# Mutating a minibinder against an Agromyces Hcp protein

The target is an Hcp family type VI secretion system effector from Agromyces.

Target sequence: MNDMFIKIGAIKGESKDQQHPDEIEVLSWAWGESQAAGPGGSGPGGGPGSGGGAGKVSMQDFTFTHVLDVASPELMKACAAGTHLSEATFSARRSAPGQPDFLTVRLTDVTVSAVSTGGSHDDAAGFLETVALRFAKIRVEYRRQQSSGGLAAPSTFGWDLHANKGI

Starting binder sequence: SKAKEATQKMKDLYEEVTEKLKSMNYEEVKELAEKVMDEELDKIEKLIDSIEDENERAINKYYYIQLGLQLPQLFDKYLAERKKEEEAQ

The two are predicted to dock like this:
Amino acid sequence: MNDMFIKIGAIKGESKDQQHPDEIEVLSWAWGESQAAGPGGSGPGGGPGSGGGAGKVSMQDFTFTHVLDVASPELMKACAAGTHLSEATFSARRSAPGQPDFLTVRLTDVTVSAVSTGGSHDDAAGFLETVALRFAKIRVEYRRQQSSGGLAAPSTFGWDLHANKGI
Amino acid sequence: SKAKEATQKMKDLYEEVTEKLKSMNYEEVKELAEKVMDEELDKIEKLIDSIEDENERAINKYYYIQLGLQLPQLFDKYLAERKKEEEAQ
Repeated sequence: MNDMFIKIGAIKGESKDQQHPDEIEVLSWAWGESQAAGPGGSGPGGGPGSGGGAGKVSMQDFTFTHVLDVASPELMKACAAGTHLSEATFSARRSAPGQPDFLTVRLTDVTVSAVSTGGSHDDAAGFLETVALRFAKIRVEYRRQQSSGGLAAPSTFGWDLHANKGI
Repeated sequence: SKAKEATQKMKDLYEEVTEKLKSMNYEEVKELAEKVMDEELDKIEKLIDSIEDENERAINKYYYIQLGLQLPQLFDKYLAERKKEEEAQ
């Protein structure tokens, strides 16, 4: 349904996509407490309609899954060393020719906070790797899908976690 | 305040959509999806853009983006389920 990619500093993945060459191909992602219309996202600090008022916004690490690829050793090394990466950019678009990205997530001052790789002797799907990224700032550009088939004007969100304020 | 109004509207929209979907057939779900994505979310976005306080506007924009990402997934799920139910009859 969606093509998803993440670029993490200079770490190269295996994407051959013309718009996202050498990026890491993403299978799933999560940001915030609302991965689905589930109860976690509607609880404290989380989902739609629940985050009103003057309370603190709790931002979780940005997490994603990918199939083990050439980026994996660099991600593991960055995690073990606590390497500072200046930027990471996640992009999503619909899986169809000529589609523009409808979602871009830019993370600033990034560290790889966790890498978890797993697989099974009997699992032909390959080795899945889950990566968590901690960051100081996030900027999101989102374009709503319209029934006409086009994308709406960009809507943007930005937050500085250290300053606890919108940017 | 506009910020509290925007938050309440998003909460009300999500609750209304989830409740309505329980009893809607395929065509009704399709029509609701179009109205929500084309009209209701647009109204909410404009209300959020009018919030003067930068932090309150950003927090509401975050929830708007989350809602805009989650609702199509929910609509797609119900459309698929309702289509299977109609074909099985």

All structures and binding changes described here are computational predictions rather than experimental observations.

Round 1. The starting design is the first incumbent, and it receives Y62->A, Y64->K and L67->H in its third helix. Binder Y62 rests against target W31 and F157, Y64 touches target Y142 and hydrogen-bonds to target R144, and L67 has no consistent partner. With these mutations, the binder is predicted to bind far less tightly, and the incumbent stays. The variant has no reliable placement on the target. Removing two aromatic rings from the interface is a plausible cause, though the mutations cannot be judged separately.

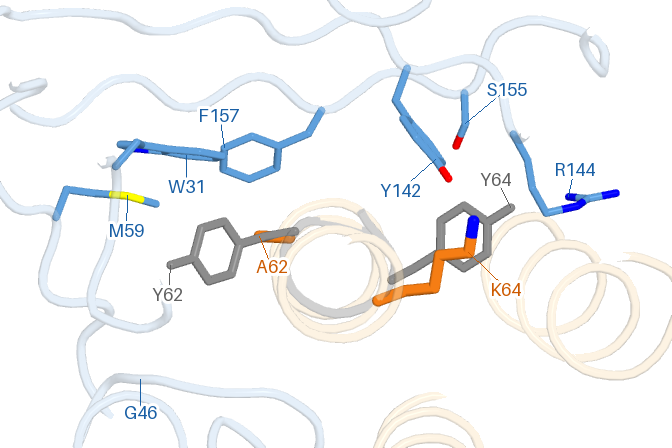
Y62->A and Y64->K overlaid on the incumbent's pose near target W31, Y142, R144 and F157, with old side chains gray, new ones orange and target residues blue. Dashes in these pictures mark polar contacts in a single prediction; some don't hold up in repeat predictions, and the text doesn't count them.

Round 2. The mutations are Y64->H, L69->F and Q73->M. Binder Y64 engages target Y142 and R144, L69 nestles among target W29, L103 and Y142, and Q73 makes no lasting contact. The combination is likely a large setback for predicted binding and is dropped. H64 only grazes target R144 and S155, F69 keeps target L103 and Y142 but loses W29, and M73 finds no partner. New contacts elsewhere, including a salt bridge from binder E54 to target K165, do not compensate. Phenylalanine may fit the leucine's site poorly, but it is not tested alone.

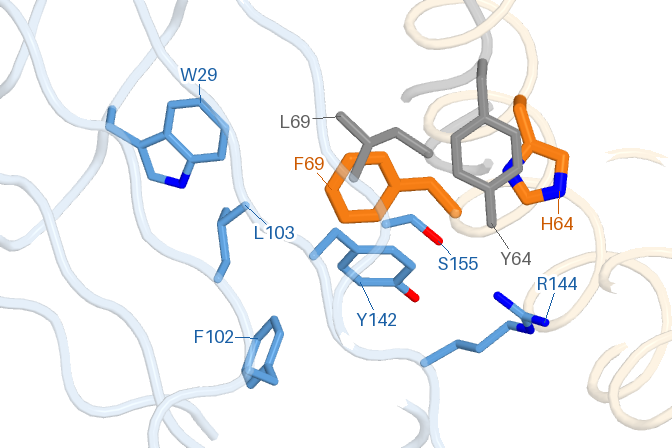
L69->F and Y64->H beside target W29, L103, Y142 and R144.

Round 3. Two neighbours change, Y62->L and Y63->R. Binder Y62 lies on target W31 and F157, while Y63 leans on the target loop at G46, G47 and P48. The variant is predicted to associate more readily than the incumbent and replaces it. L62 keeps both aromatic partners and adds target E33, whereas R63 has no stable contact at this stage. Leucine may fit this hydrophobic patch more neatly, and the glycine-rich loop may be too mobile to offer much grip. Either mutation could account for the gain.

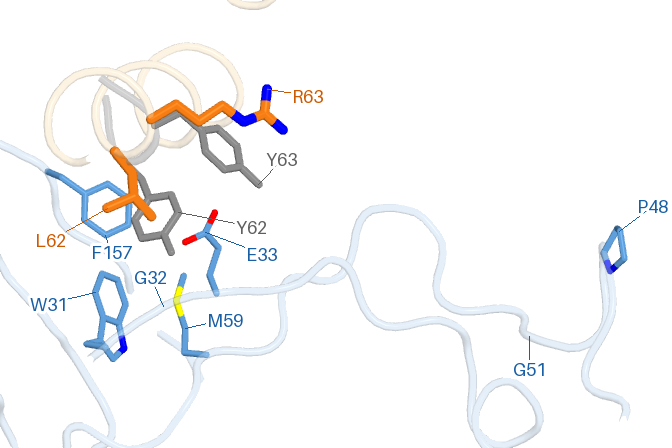
Y62->L and Y63->R with target W31, E33, P48 and F157.

Round 4. K61->A shortens a binder side chain that lies against target F157. What the mutation does, in the model, is reduce binding, so K61 stays. A61 still touches the same ring, and the contacts alone do not explain the loss. Lysine's long hydrocarbon stem may cover more surface than a methyl group can, or its charge may matter.

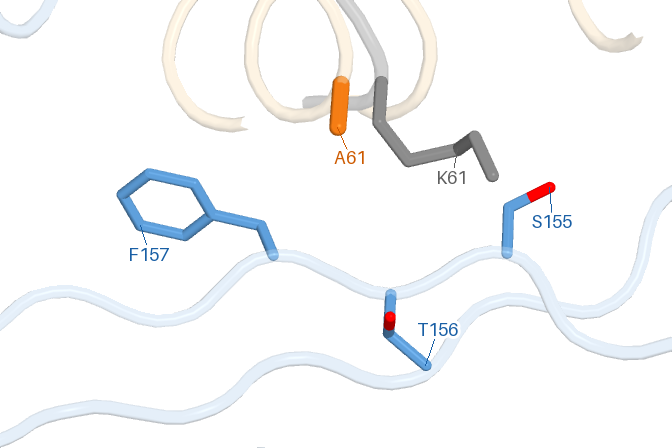
K61->A beside target S155, T156 and F157.

Round 5. This round combines E45->L, K61->Q and Q66->R. Binder E45, on the second helix, forms a salt bridge with target R144 and a hydrogen bond with target S155. K61 touches target F157, and Q66 brushes target G32 and E33. Predicted binding goes down sharply, and the incumbent holds. L45 merely skims target S155, Q61 retains target F157, and R66 gains a salt bridge with target E33. Leucine can make neither of glutamate's polar interactions, and that loss may outweigh the new charge pair.

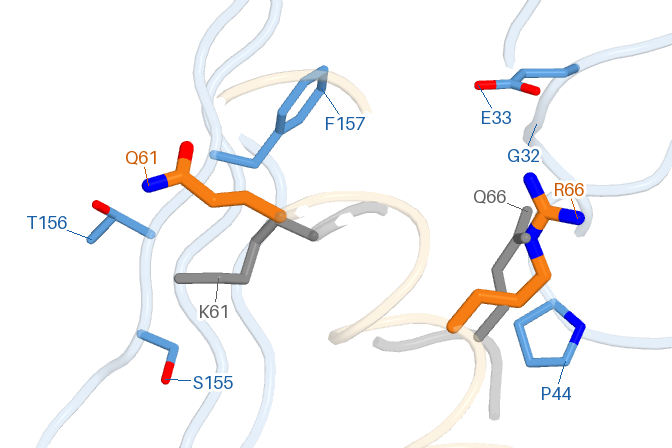
Q66->R and K61->Q near target G32, E33, S155 and F157.

Round 6. Next come N55->L, Y64->T and L69->I. Binder N55 touches target W159 and K165 and hydrogen-bonds to the backbone of target G166. Y64 meets target Y142, R144 and S155, and L69 sits among target W29, F102, L103 and Y142. With these mutations, the modelled binder appears to bind much less tightly, and none is kept. No dependable complex emerges. Leucine lacks asparagine's hydrogen-bonding amide, and threonine and isoleucine branch close to the backbone, so several sites may be disturbed at once.

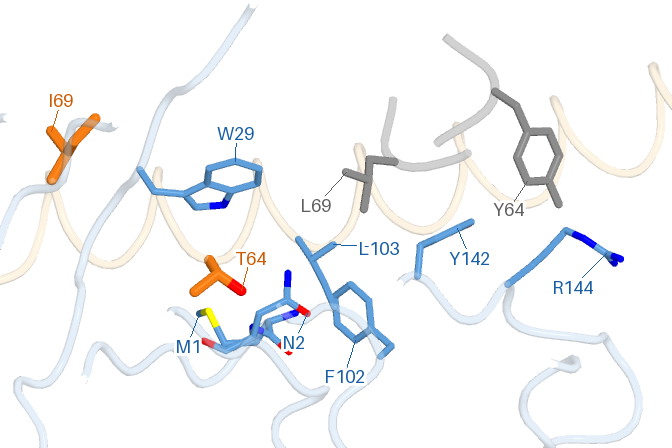
Y64->T and L69->I superimposed on the incumbent's pose, with target W29, L103, Y142 and R144.

Round 7. The binder receives L41->H, L62->K and I65->L. L41 lies along target R144, L62 contacts target W31, E33 and F157, and I65 rests on target V140 and Y142. The set is predicted to be a major setback and is discarded. The binder's position becomes uncertain, so new contacts cannot be read. Putting polar groups at two packing positions while reshaping a third probably spoils the fit.

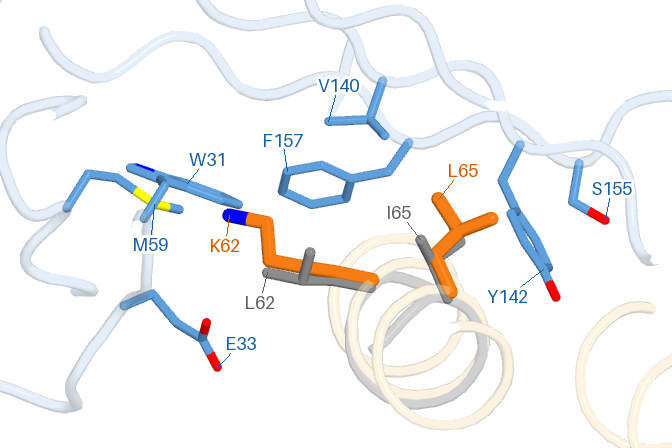
I65->L and L62->K placed on the incumbent's pose, near target W31, V140, Y142 and F157.

Round 8. The mutations are E34->I, E54->I and L62->D. Binder E34 touches target S147, E54 just reaches target G166 and I167, and L62 covers target W31, E33 and F157. This variant is expected to associate far less readily than the incumbent, which remains. No trustworthy bound structure is found. Aspartate is a reasonable suspect, since it would put a negative charge against aromatic rings and near the target's acidic E33, but the isoleucines may contribute.

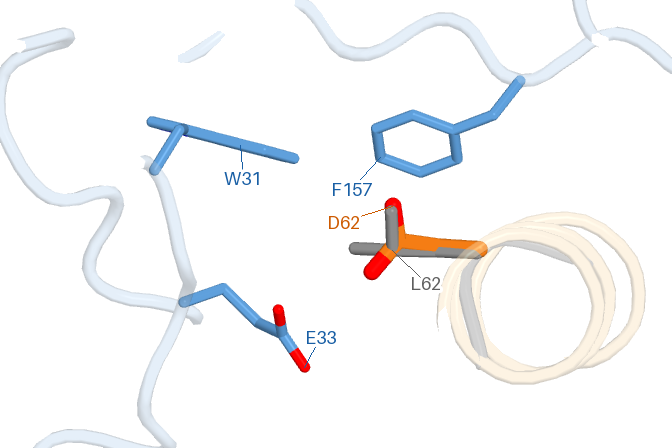
L62->D overlaid on the incumbent's pose beside target W31, E33 and F157.

Round 9. L62->F and I65->L exchange hydrophobic side chains. Binder L62 meets target W31, E33 and F157, and I65 meets target V140 and Y142. What the pair does is greatly reduce computed binding, so it is set aside. F62 keeps the old partners and adds target G32, and binder K61 gains a hydrogen bond to the backbone of target T156. However, L65 loses target V140, and binder L69 loses target L103 and Y142. The new shapes may shift the helix enough to loosen its packing a turn away.

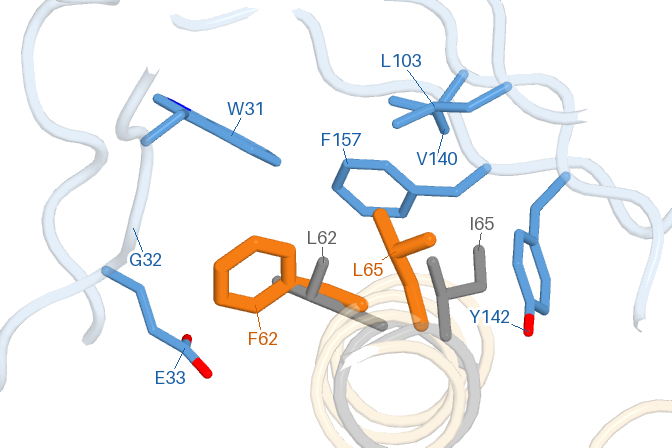
L62->F and I65->L among target W31, V140, Y142 and F157.

Round 10. T7->D, E34->N and P72->Q place one mutation in each binder helix. E34 touches target S147, while T7 and P72 have no regular partners. Predicted binding goes up, and this variant becomes the incumbent. N34 keeps target S147, Q72 reaches target Q145, and D7 stays out of contact. Binder D76 gains a salt bridge with target R94 and I65 adds target S155, although binder M37 stops packing against target R144. Replacing a helix-disrupting proline may let the third helix settle closer, but the credit belongs to the three mutations together.

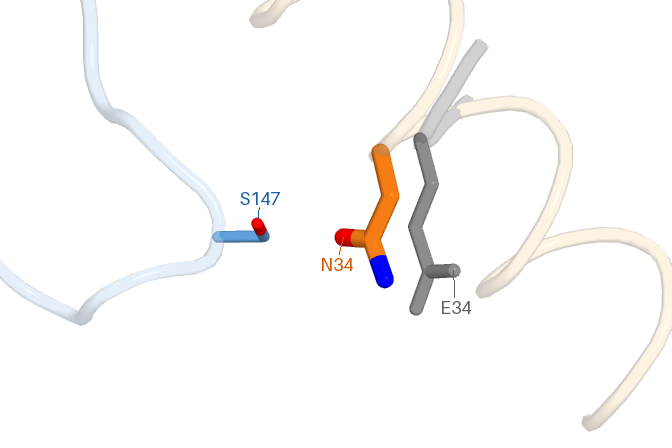
E34->N next to target S147.

Round 11. This round brings L62->S, Y64->T and Q72->N. Binder L62 sits on target W31, E33 and F157, Y64 hydrogen-bonds to target R144 and touches target S155, and Q72 meets target Q145. With these mutations, the binder is expected to bind far less tightly, and the incumbent is unchanged. The model cannot place the variant with confidence. Every replacement is smaller, so they probably leave gaps, and serine offers the aromatic patch little nonpolar surface.

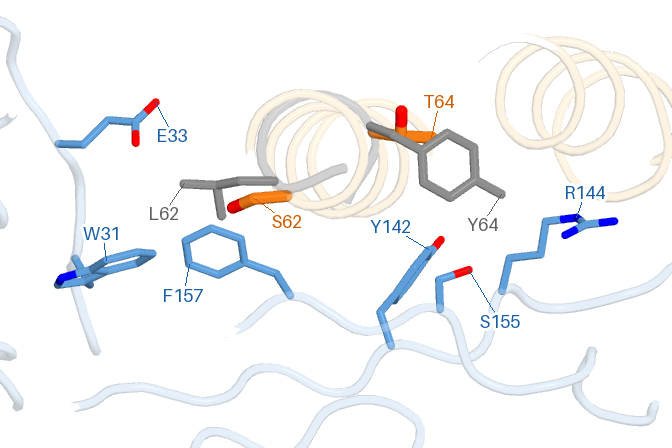
L62->S and Y64->T superimposed on the incumbent's pose, with target W31, R144, S155 and F157.

Round 12. A58->W changes a binder alanine that sits against target F157 and W159. The mutation is likely a setback for predicted binding, and A58 is retained. W58 keeps both partners and adds target G166 and I167. Meanwhile, binder N55 loses its contact with target K165 and its hydrogen bond to the backbone of target G166. The large ring seems to crowd out its neighbour, so a side chain that touches more of the target can still make a poorer interface.

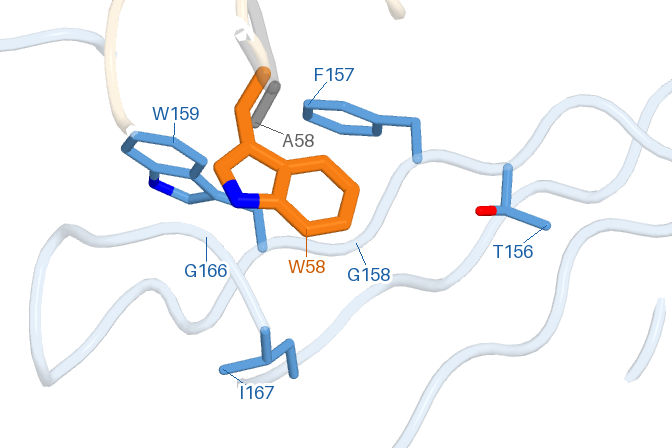
A58->W with target F157, W159, G166 and I167.

Round 13. L62->G removes the binder side chain that contacts target W31, E33 and F157. The variant is predicted to associate much less readily than the incumbent and is dropped. It has no well-defined bound position. Because this mutation stands alone, it shows that position 62 itself matters in the model. Glycine probably both empties the hydrophobic patch and makes the helix less stable.

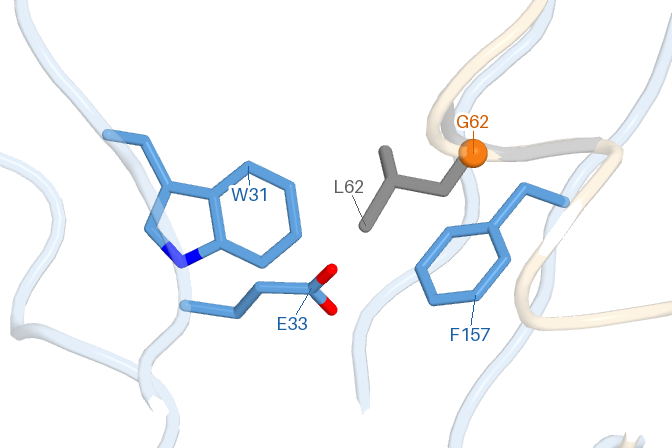
L62->G placed on the incumbent's pose near target W31, E33 and F157.

Round 14. The mutations are E45->Q, R63->T and D76->E. Binder E45 pairs with target R144 and hydrogen-bonds to target S155, R63 lightly touches target E33, and D76 forms a salt bridge with target R94. Their combined effect is to cut modelled binding severely, so the incumbent stays. The complex is too uncertain to assign contacts. Glutamine gives up the charge at position 45, threonine is a weak helix former, and the longer acid at 76 may be misaligned, so any of them could be responsible.

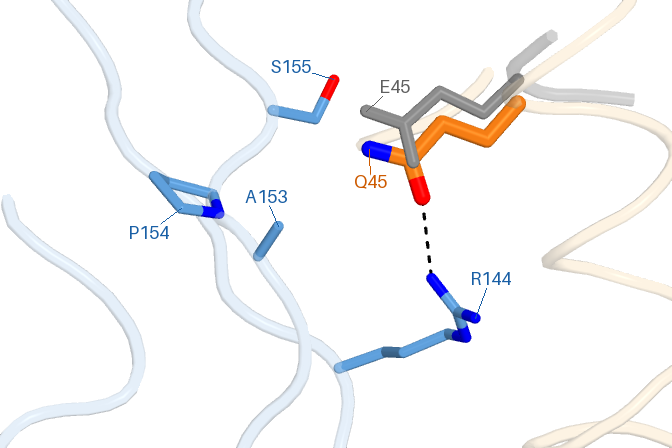
E45->Q beside target R144, P154 and S155.

Round 15. K61->V comes with L62->P. Binder K61 now only skims target S155, T156 and F157, while L62 lies on target W31, E33 and F157. Computed binding goes down steeply, and neither mutation is kept. Both new residues touch target F157, but P62 loses target W31 and E33. Binder N55 also lets go of target K165 and G166, and binder I59 of target W159. Proline cannot donate a backbone hydrogen bond, so a distorted helix would account for losses spreading this far.

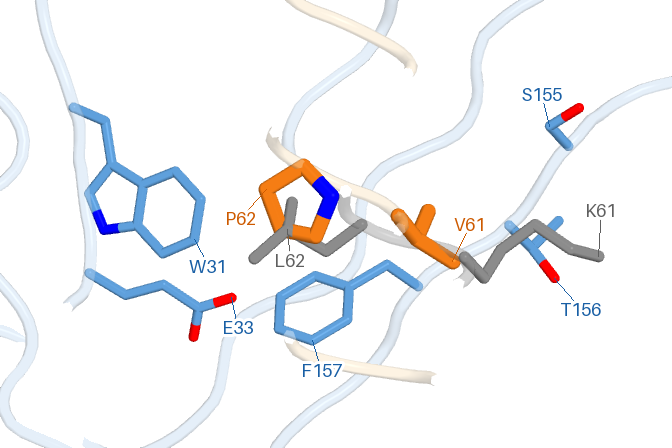
L62->P and K61->V near target W31, E33, T156 and F157.

Round 16. I59->L alters the branching of a binder side chain that rests on target W159. With this mutation, the binder is predicted to bind about as tightly as before, and the incumbent keeps I59. L59 touches the same tryptophan, which suggests that its broad ring accepts either aliphatic shape.

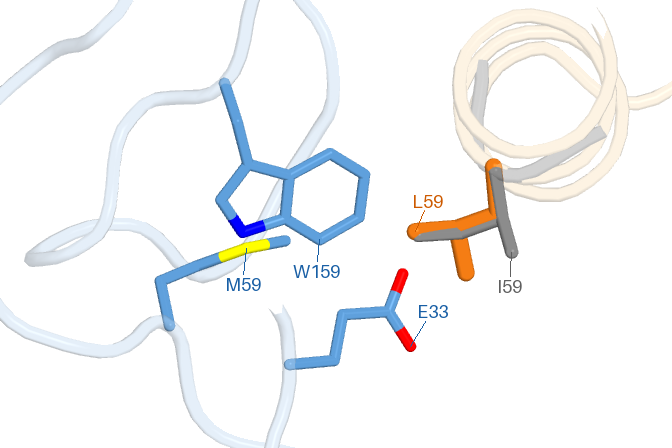
I59->L with target E33, M59 and W159.

Round 17. Y64->H is made on its own. Binder Y64 hydrogen-bonds to target R144 and lies against target S155. The mutation is likely an improvement in predicted binding and is carried forward. H64 makes only glancing contact with those residues. Elsewhere, binder M37 regains its packing against target R144, N55 adds a hydrogen bond to the backbone of target N164, and I65 reaches target T156, while binder D38 loses its packing against target S147. The smaller ring may let the surrounding interface settle. This points to the other mutations as the trouble in round 2, although the incumbent has changed since then.

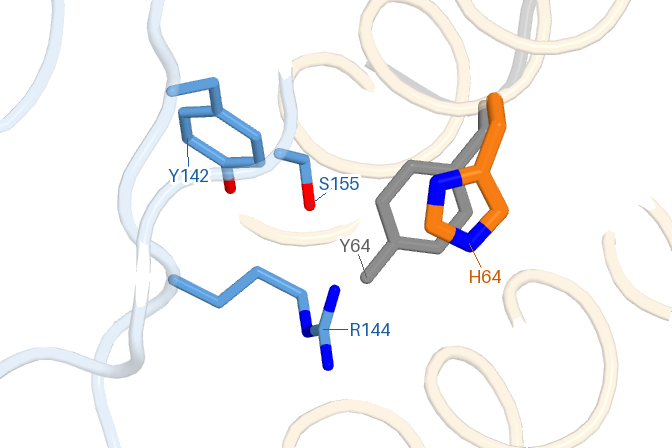
Y64->H beside target Y142, R144 and S155.

The best design overall is the round 17 variant, which carries T7->D, E34->N, Y62->L, Y63->R, Y64->H and P72->Q. Its predicted binding is far better than that of the starting design, and its interface is modelled with confidence.

Final binder sequence: SKAKEADQKMKDLYEEVTEKLKSMNYEEVKELANKVMDEELDKIEKLIDSIEDENERAINKLRHIQLGLQLQQLFDKYLAERKKEEEAQ

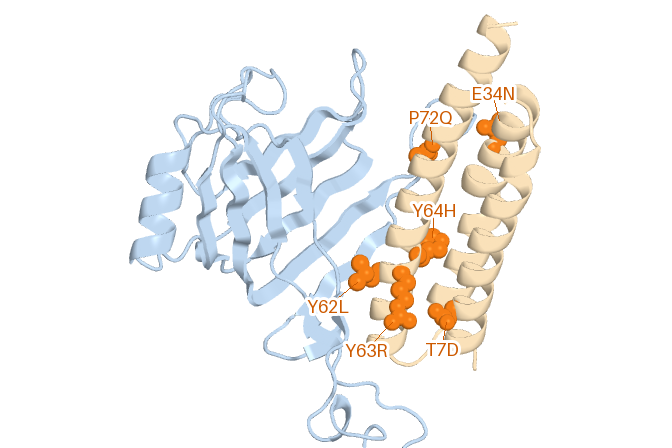
The whole final complex, with the target pale blue, the binder pale orange and side chains that differ from the start shown as orange spheres.

Against this target, the predictions favor a helix that lays compact aliphatic side chains across strands rich in aromatic residues. Binder L62, on target W31 and F157, has the strongest support: glycine alone is very costly there, and every combination that replaces the leucine also fares far worse. Binder A58 is best left small against target F157 and W159, while position 59 accepts isoleucine or leucine. Binder I65 on target V140 and Y142, and L69 on target F102, L103 and Y142, continue the hydrophobic stripe, though their replacements are tested only in combinations. Alongside it, lysine is preferred to alanine at position 61, and histidine to tyrosine at 64.

Around that stripe, the predictions favor matched polar partners. In the final model, binder E45, R63 and D76 form salt bridges with target R144, E33 and R94, respectively. Binder N55 hydrogen-bonds to the target backbone at N164 and G166, binder D38 hydrogen-bonds to target S147, and binder Q72 rests on target Q145. The backbones of binder M37 and G68 bond to target R144 and Y142. The predictions argue against bulk at position 58 and glycine at 62. With less certainty, because the evidence comes from combined mutations, they also argue against removing the charge at 45, reshaping 65 or 69, and placing proline or a polar or charged side chain at 62.